# Substitutions in a minibinder against a beta/gamma crystallin

The target was a beta/gamma crystallin from Actinomycetes, possibly a single domain of the protein, and the binder was a helical minibinder of 81 residues.

Target sequence: MRRTATALGCLALATALPVASAAPAQAAQGTLTVGFQRFENPSGCYTASLWPMSVQNDADTRAVVYSGPDCTGEQVGVVEPGESGVFEFGTSVRID

Starting binder sequence: SSLEETFREYQRVLREFARRNPRAARQAMRQFEEFMRRMQESPNRNMELQMRYAEAFMRRQMRIMRRMMRRGEEHFPPFQP

Here is the predicted structure of the unmutated complex.
């Protein structure tokens, strides 16, 4: 598991307790790579800047790929933690 | 391999497209070169993913080129890196 403080580009101190307990709106821990863009501790919806779309999920929650922008349209795929995929008709990805 | 087959088909389609629309073919080639450059600059230990991504990019370009040849379109759509 390693929702470790690495995601803490802003670097929470080694005291994970206050950070972990404080955030009701949780971000995934780790890195989501969409095309050529990297998102540390991703949360929410990411619309691809490049078509077709690749997703590499190095975070700890699943990422869901949608056919429209802003996570609209049909679900066209899922990328589990530690997995990756290419989505010729994917436009956006949600990870929470 | 699926990537080799796709690349061979891409070259064939691009050659035919270039005869009909040399300016749009140059735009497609510049986009392919930029895509490959971006892949090289974005190191990724998942080589299988990178190969699949390149394959998908070529398929998208072939789809566009075939549509443009069918419809007589002149402008190759922009690449959004």
């Amino acid at each position: 598991m390693r929702r470790t403080a690495t995601a803490l580009g802003c670097l929470a101190l080694a005291t994970a307790l206050p950070v972990a307990s404080a955030a009701p709106a949780q971000a995934a821990q780790g890195t989501l790579t969409v095309g050529f863009q990297r998102f540390e501790n991703p949360s929410g919806c990411y619309t691809a800047s490049l078509w077709p779309m690749s997703v590499q999920n190095d975070a700890d929650t699943r990422a869901v790929v949608y056919s429209g922008p802003d996570c609209t349209g049909e679900q066209v795929g899922v990328v589990e933690p530690g997995e990756s995929g290419v989505f010729e008709f994917g436009t956006s990805v949600r990870i929470d | 391999s699926s990537l080799e087959e796709t690349f061979r088909e891409y070259q064939r389609v691009l050659r035919e497209f270039a005869r009909r629309n040399p300016r749009a073919a140059r735009q497609a080639m510049r986009q392919f070169e930029e895509f490959m450059r971006r892949m090289q600059e974005s190191p990724n230990r998942n080589m299988e993913l990178q190969m699949r991504y390149a394959e998908a990019f070529m398929r998208r370009q072939m789809r566009i080129m075939r549509r443009m040849m069918r419809r007589g379109e002149e402008h190759f759509p922009p690449f959004q890196p």

The site on the target combined strand residues (T33, M53 to Q56, and S84 to V86) with loop residues (G35, F36, S49 to P52, E88 and F89). All structures were computed, and every change in binding described here was a prediction rather than a measurement.

Each round made one substitution in the parent sequence, meaning the best binder up to that point, and compared the variant with that parent.

## Round 1: A56N

Binder A56, in helix 3, was changed to asparagine. The starting design had no reliable placement on the target, so the alanine had no assignable contacts. Predicted binding was weaker, and the substitution was dropped. The variant could not be placed either, leaving no contacts to explain the cost of a larger, polar side chain.

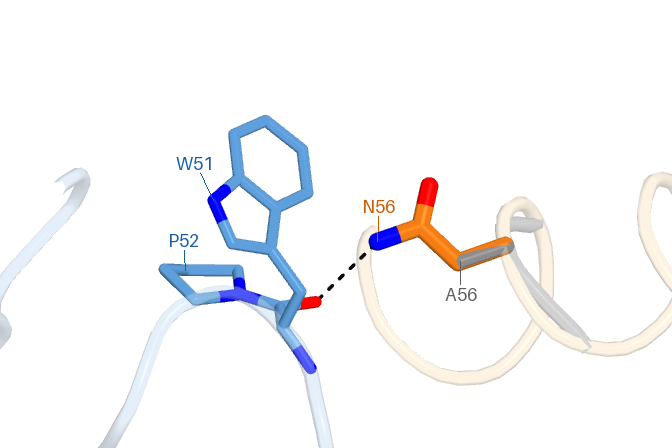
A56N near target W51 and P52, with the old side chain in gray, the new one in orange and target residues in blue. Each close-up shows one of several predicted models, with close polar atoms joined by dashes; the discussion ignores those that don't recur across predictions.

## Round 2: R52N

Asparagine next replaced binder R52, a helix 3 residue with no established partners. Predicted binding was about the same, and R52 stayed. The binding mode remained uncertain, so the result said little about what arginine might contribute to a well-formed interface.

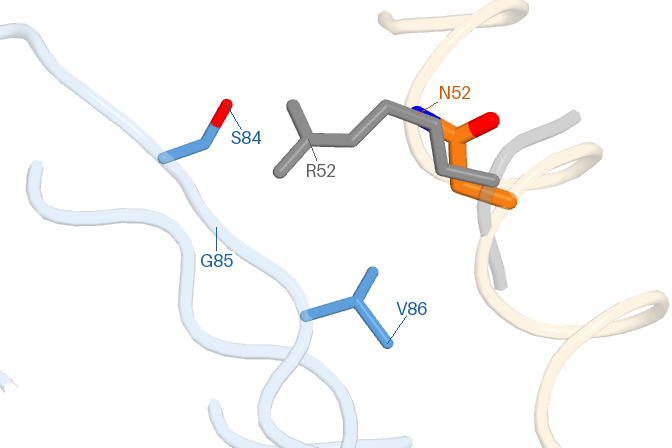
R52N beside target S84, G85 and V86.

## Round 3: L49A

Binder L49 in helix 3, whose contacts were also unknown, was trimmed to alanine. The variant was a poorer predicted binder and was set aside. Losing hydrophobic surface may have mattered, although there was no dependable complex in which to check.

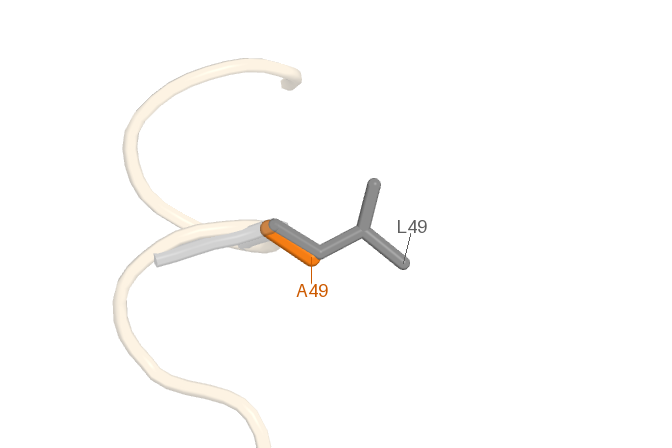
L49A, with no target residue close enough to draw.

## Round 4: R38F

In helix 2, binder R38 had no defined target partner when it was exchanged for phenylalanine. Predicted binding weakened, so arginine was retained. The aromatic ring brought no settled orientation on the target, and the cause of the decline was unclear.

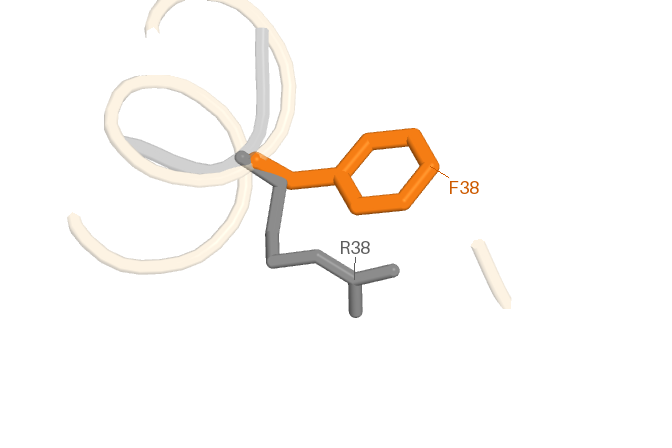
R38F, with no target residue in drawing range.

## Round 5: F35E

Glutamate took the place of binder F35, another helix 2 residue without known contacts. This gave a poorer predicted binder, which was discarded. Its placement was still unresolved, but putting a charge where a hydrophobic ring had been might have disturbed the binder's own packing.

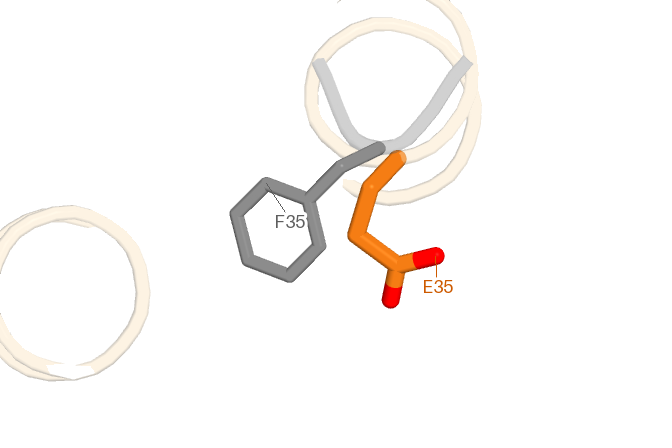
F35E, shown without target residues because none lay close enough.

## Round 6: R60E

The charge at binder position 60, in helix 3, was reversed. What the original arginine touched could not be determined. Predicted binding was weaker with glutamate, and the parent sequence stood. A preference for positive charge was one possible reading, but the variant offered no trustworthy contacts to support it.

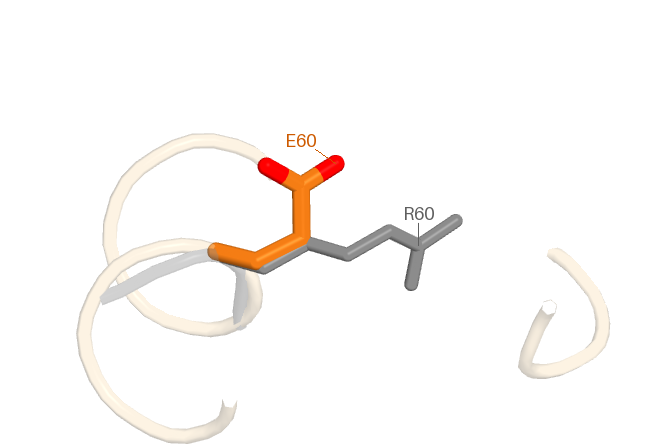
R60E, with no target residue near enough to appear.

## Round 7: S42N

Binder S42, in the loop between helices 2 and 3 and without assigned contacts, became asparagine. Predicted binding was essentially unchanged, and serine was kept. The complex stayed ill defined, and these two small polar residues may simply have served the loop equally well.

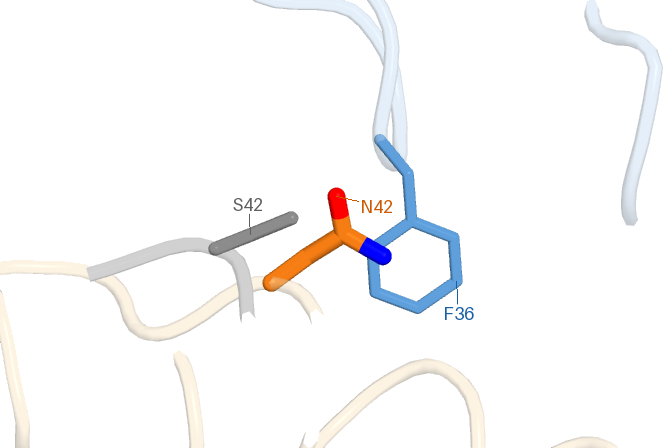
S42N next to target F36.

## Round 8: N44E

In the same loop, glutamate replaced binder N44, whose partners were likewise undetermined. The result was a poorer predicted binder that was not carried forward. With no reliable geometry, an effect of the added charge could not be separated from an effect on loop shape.

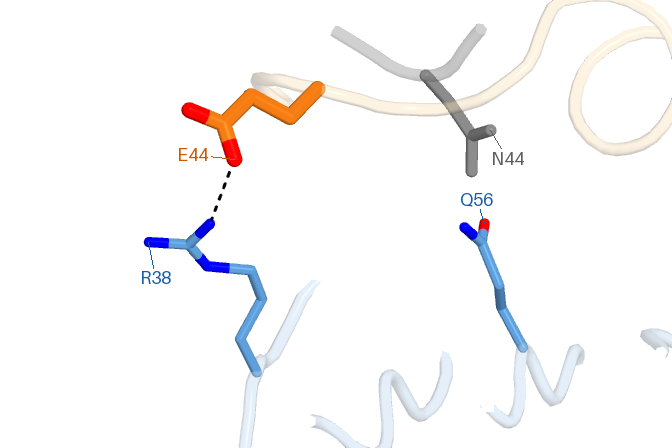
N44E with the target's R38 and Q56.

## Round 9: L49Q

Binder L49, still without defined contacts, was changed to glutamine. Predicted binding was weaker, so leucine remained. This variant also lacked a clear binding mode. Because both a small residue and a polar one of similar size had fallen short, the position seemed to favor hydrophobic bulk.

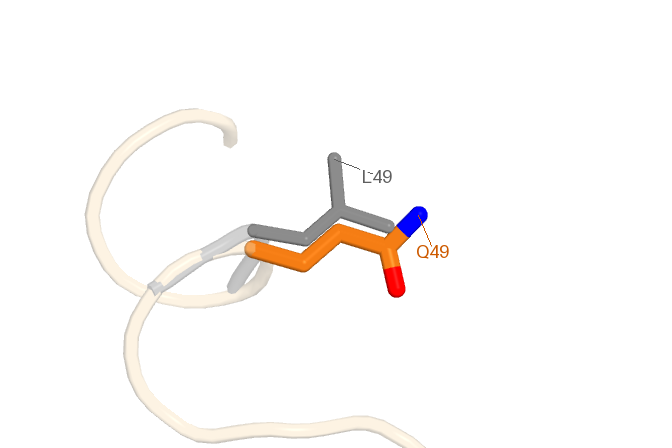
L49Q, with no target residue close enough to show.

## Round 10: Y53W

Tryptophan replaced binder Y53, a helix 3 residue whose contacts were unknown. Predicted binding was far stronger, and this variant became the parent sequence.

For the first time, the binder adopted a well-defined position. W53 nestled against target G35, F36, L50, P52, S54 and V86, and formed a hydrogen bond to the backbone of P52. The indole of tryptophan offers a broader flat surface than the ring of tyrosine, along with an NH donor. It probably filled this largely nonpolar patch while satisfying a backbone carbonyl, anchoring the rest of the helix.

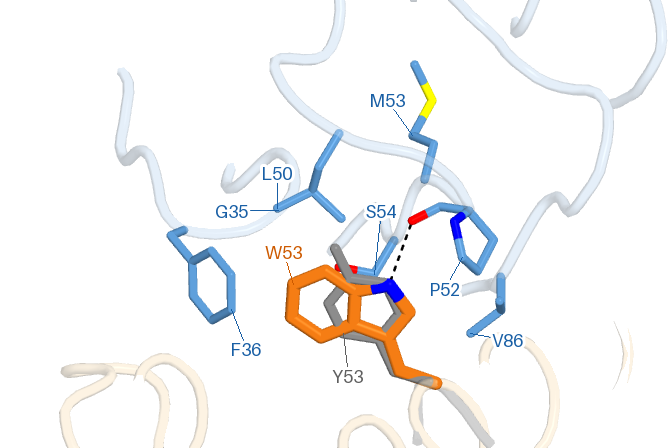
Y53W among target G35, F36, L50, P52, M53, S54 and V86.

## Round 11: R60H

Binder R60, which now lay against target W51, was changed to histidine. The variant was a poorer predicted binder and was rejected. H60 lost the W51 contact and only grazed target E88. Arginine can lay its long, positively charged side chain across an aromatic ring. Histidine, like the glutamate of round 6, probably lacked the reach and charge suited to this spot.

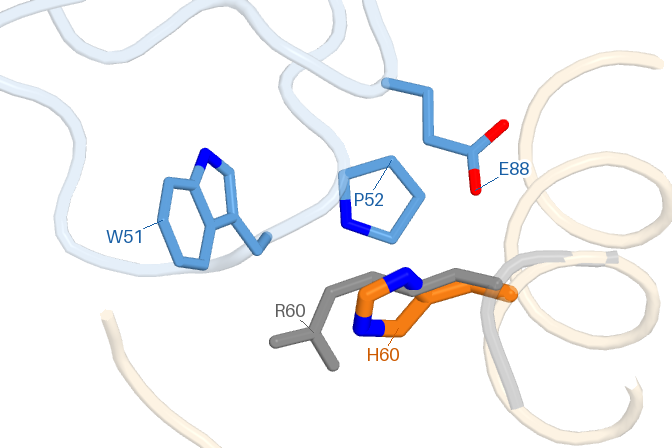
R60H near target W51, P52 and E88.

## Round 12: M39L

In helix 2, binder M39 rested on target F36 and was replaced by leucine. Predicted binding stayed about level, so methionine was kept. L39 made only glancing contact with F36, while elsewhere binder R59 gained a salt bridge with target E88. The looser packing of the shorter side chain and the new charge pair may have offset each other.

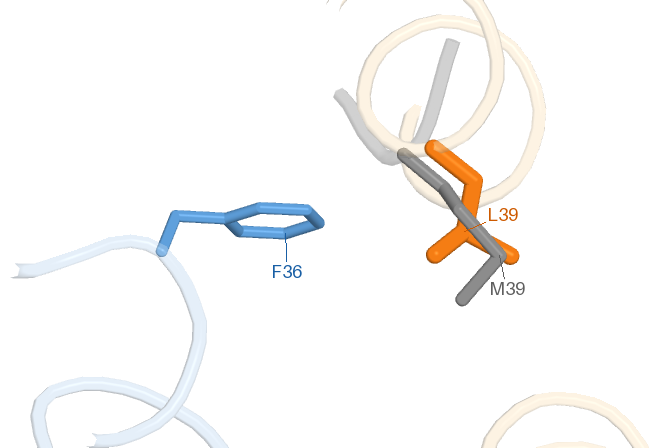
M39L beside target F36.

## Round 13: Q40R

Binder Q40 in helix 2, which made no consistent contact with the target, became arginine. Predicted binding was stronger, and Q40R joined Y53W in the parent sequence. R40 had no lasting target contact either, so the interface did not explain the gain. An indirect effect on helix stability or overall charge was possible.

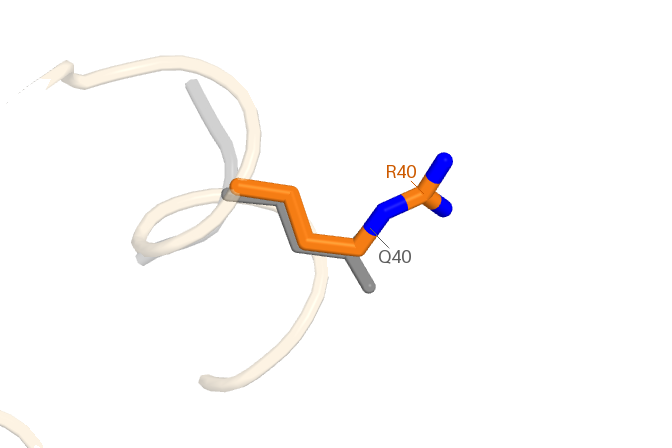
Q40R, with no target residue within drawing distance.

## Round 14: A56W

Binder A56 sat against target P52 and E88 before it was exchanged for tryptophan. This made a far poorer predicted binder, and alanine stayed. The variant no longer had a reliable position on the target. Helix 3 probably approached the surface so closely here that a methyl group fitted but an indole could not, which would also suit the earlier result with asparagine.

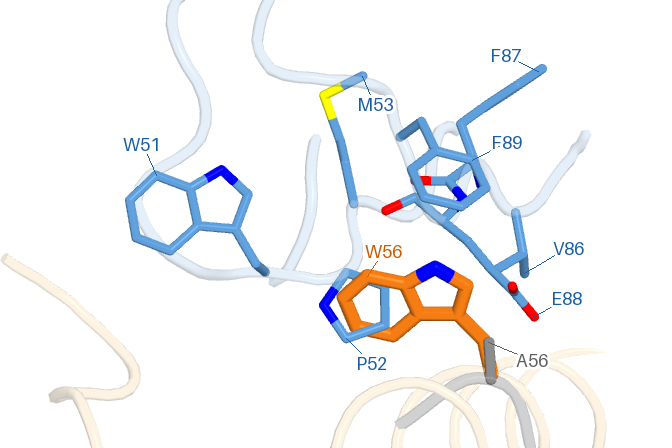
A56W overlaid on the parent complex, with target W51 to M53 and V86 to F89.

## Round 15: P81V

Valine replaced the binder's C-terminal residue, P81, which touched target S49 and W51. The variant was a better predicted binder and became the parent sequence.

V81 kept both contacts and added a backbone-to-backbone hydrogen bond with S49. Proline has no backbone NH and restricts the chain's shape, so valine may have freed the tail to pair with the target loop. Farther away, binder N46 gained a hydrogen bond to target Q56, while binder F35 lost contact with target F36 and binder A56 with target E88. Part of the effect could therefore have come from a small shift of the whole interface.

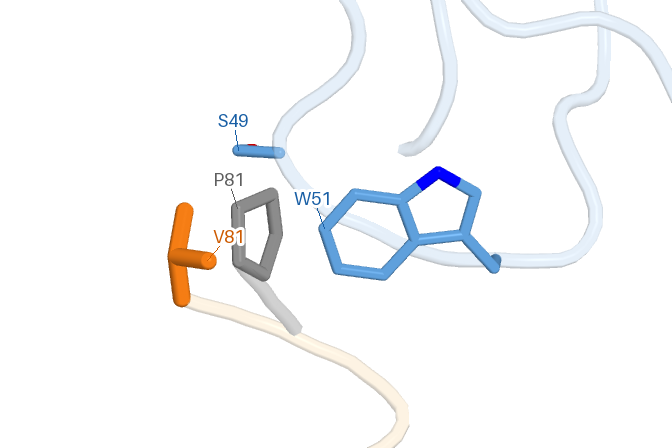
P81V alongside target S49 and W51.

## Round 16: R38E

Binder R38, which leaned on target F36, was changed to glutamate. Predicted binding was far weaker, and the substitution was dropped.

E38 still touched F36, but the hydrogen bond from binder N46 to target Q56 disappeared, as did the contacts of binder R63 with target F89 and binder Q80 with target L50. These scattered losses suggested a change in how the binder sat. Since phenylalanine had also fared poorly here, arginine's positive charge or long, flexible chain may have mattered beyond simply touching F36.

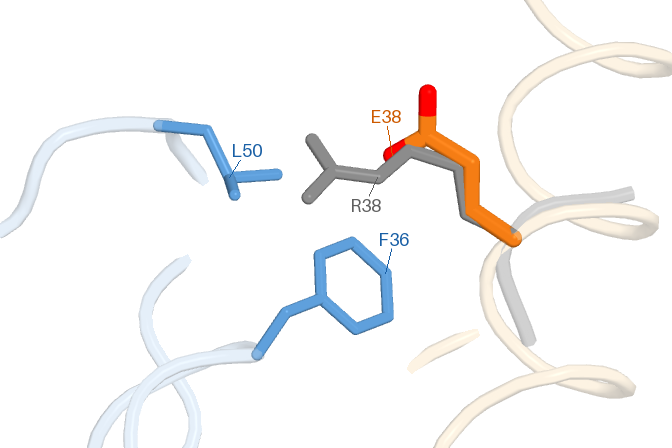
R38E near target F36 and L50.

## Round 17: W53M

Methionine replaced binder W53, which contacted target G35, F36, L50, S54 and V86 and hydrogen-bonded to the P52 backbone. The variant was a far poorer predicted binder, so tryptophan remained. No dependable binding mode survived. Although hydrophobic, methionine has neither a rigid ring nor a side-chain donor, and nonpolar character alone was apparently not enough.

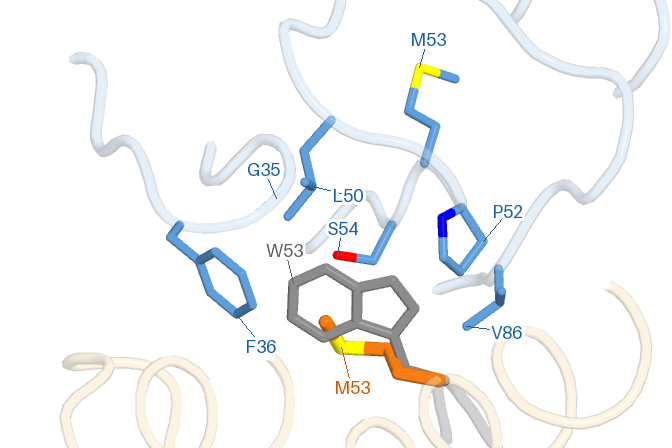
W53M among target G35, F36, L50, P52, M53, S54 and V86.

## Round 18: W53V

Binder W53, with the same packing and hydrogen bond, was next changed to valine. Predicted binding was far weaker, and the parent sequence was unchanged. Again the binder could not be placed with confidence. Valine was probably too short to span the patch, and its branched shape is also less suited to a helix.

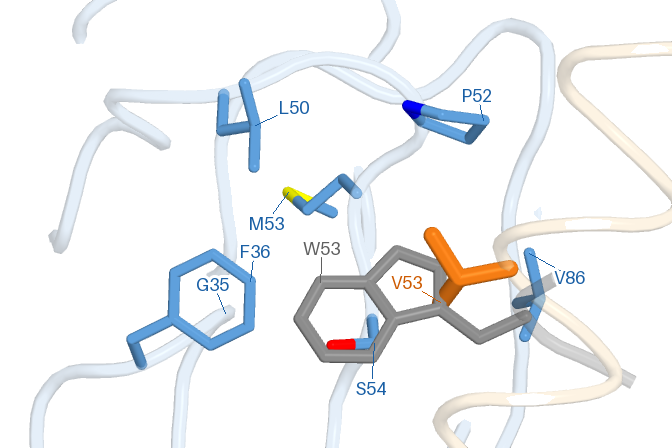
W53V with target G35, F36, L50, P52, M53, S54 and V86.

## Round 19: A56E

Glutamate was introduced at binder A56, which in this parent touched target P52. The result was a far poorer predicted binder and was not kept. The defined placement was lost. Repulsion from nearby target E88 may have contributed, but crowding was the simpler inference, because asparagine, tryptophan and glutamate differ in chemistry and are all larger than alanine.

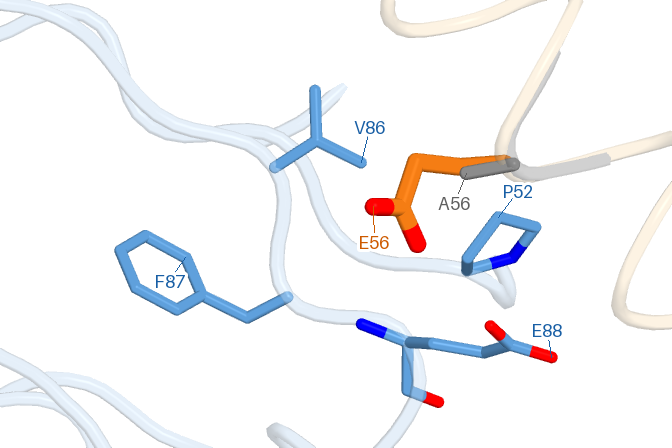
A56E overlaid on the parent complex, with target P52, V86, F87 and E88.

## The resulting design and what the target favored

The best design carried Q40R, Y53W and P81V. It was a far better predicted binder than the starting design and had a confidently modelled interface.

Final binder sequence: SSLEETFREYQRVLREFARRNPRAARQAMRQFEEFMRRMRESPNRNMELQMRWAEAFMRRQMRIMRRMMRRGEEHFPPFQV

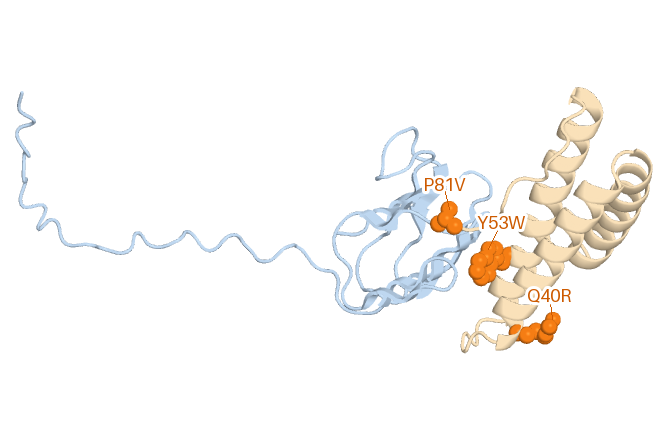
The whole final complex, with the target in pale blue, the binder in pale orange and side chains that differ from the start as orange spheres.

Above all, the predictions favored tryptophan at binder position 53, lying against target G35, F36, L50, S54 and V86 and hydrogen-bonding to the P52 backbone. Helix 3 carried much of the surrounding interface. A small A56 and an aromatic F57 met target P52, hydrophobic L49 lay over target Q56, S84 and G85, and R52 hydrogen-bonded to target S84. Long, positive side chains suited the aromatic and acidic edge of the site, where binder R60 touched W51 and E88, and binder R63 formed a salt bridge with E88 while contacting F89.

On one flank, binder R38, M39 and S42 gathered around target F36, and the amides of binder N44 and N46 hydrogen-bonded to target Q56. Arginine was favored at binder position 40 despite having no persistent contact. In the binder's tail, F79 and Q80 touched target L50, and the backbones of F79 and V81 paired with target W51 and S49, respectively, with valine preferred to proline at the end. Several of these positions, including binder 46, 57, 63, 79 and 80, were never varied, so their roles rested on modelled contacts alone.

Within the binder, the predictions argued against tyrosine, methionine or valine at 53, side chains larger than alanine at 56, a small or polar residue at 49, giving up arginine at 38 or 60, and glutamate at 35, 38, 44, 56 or 60.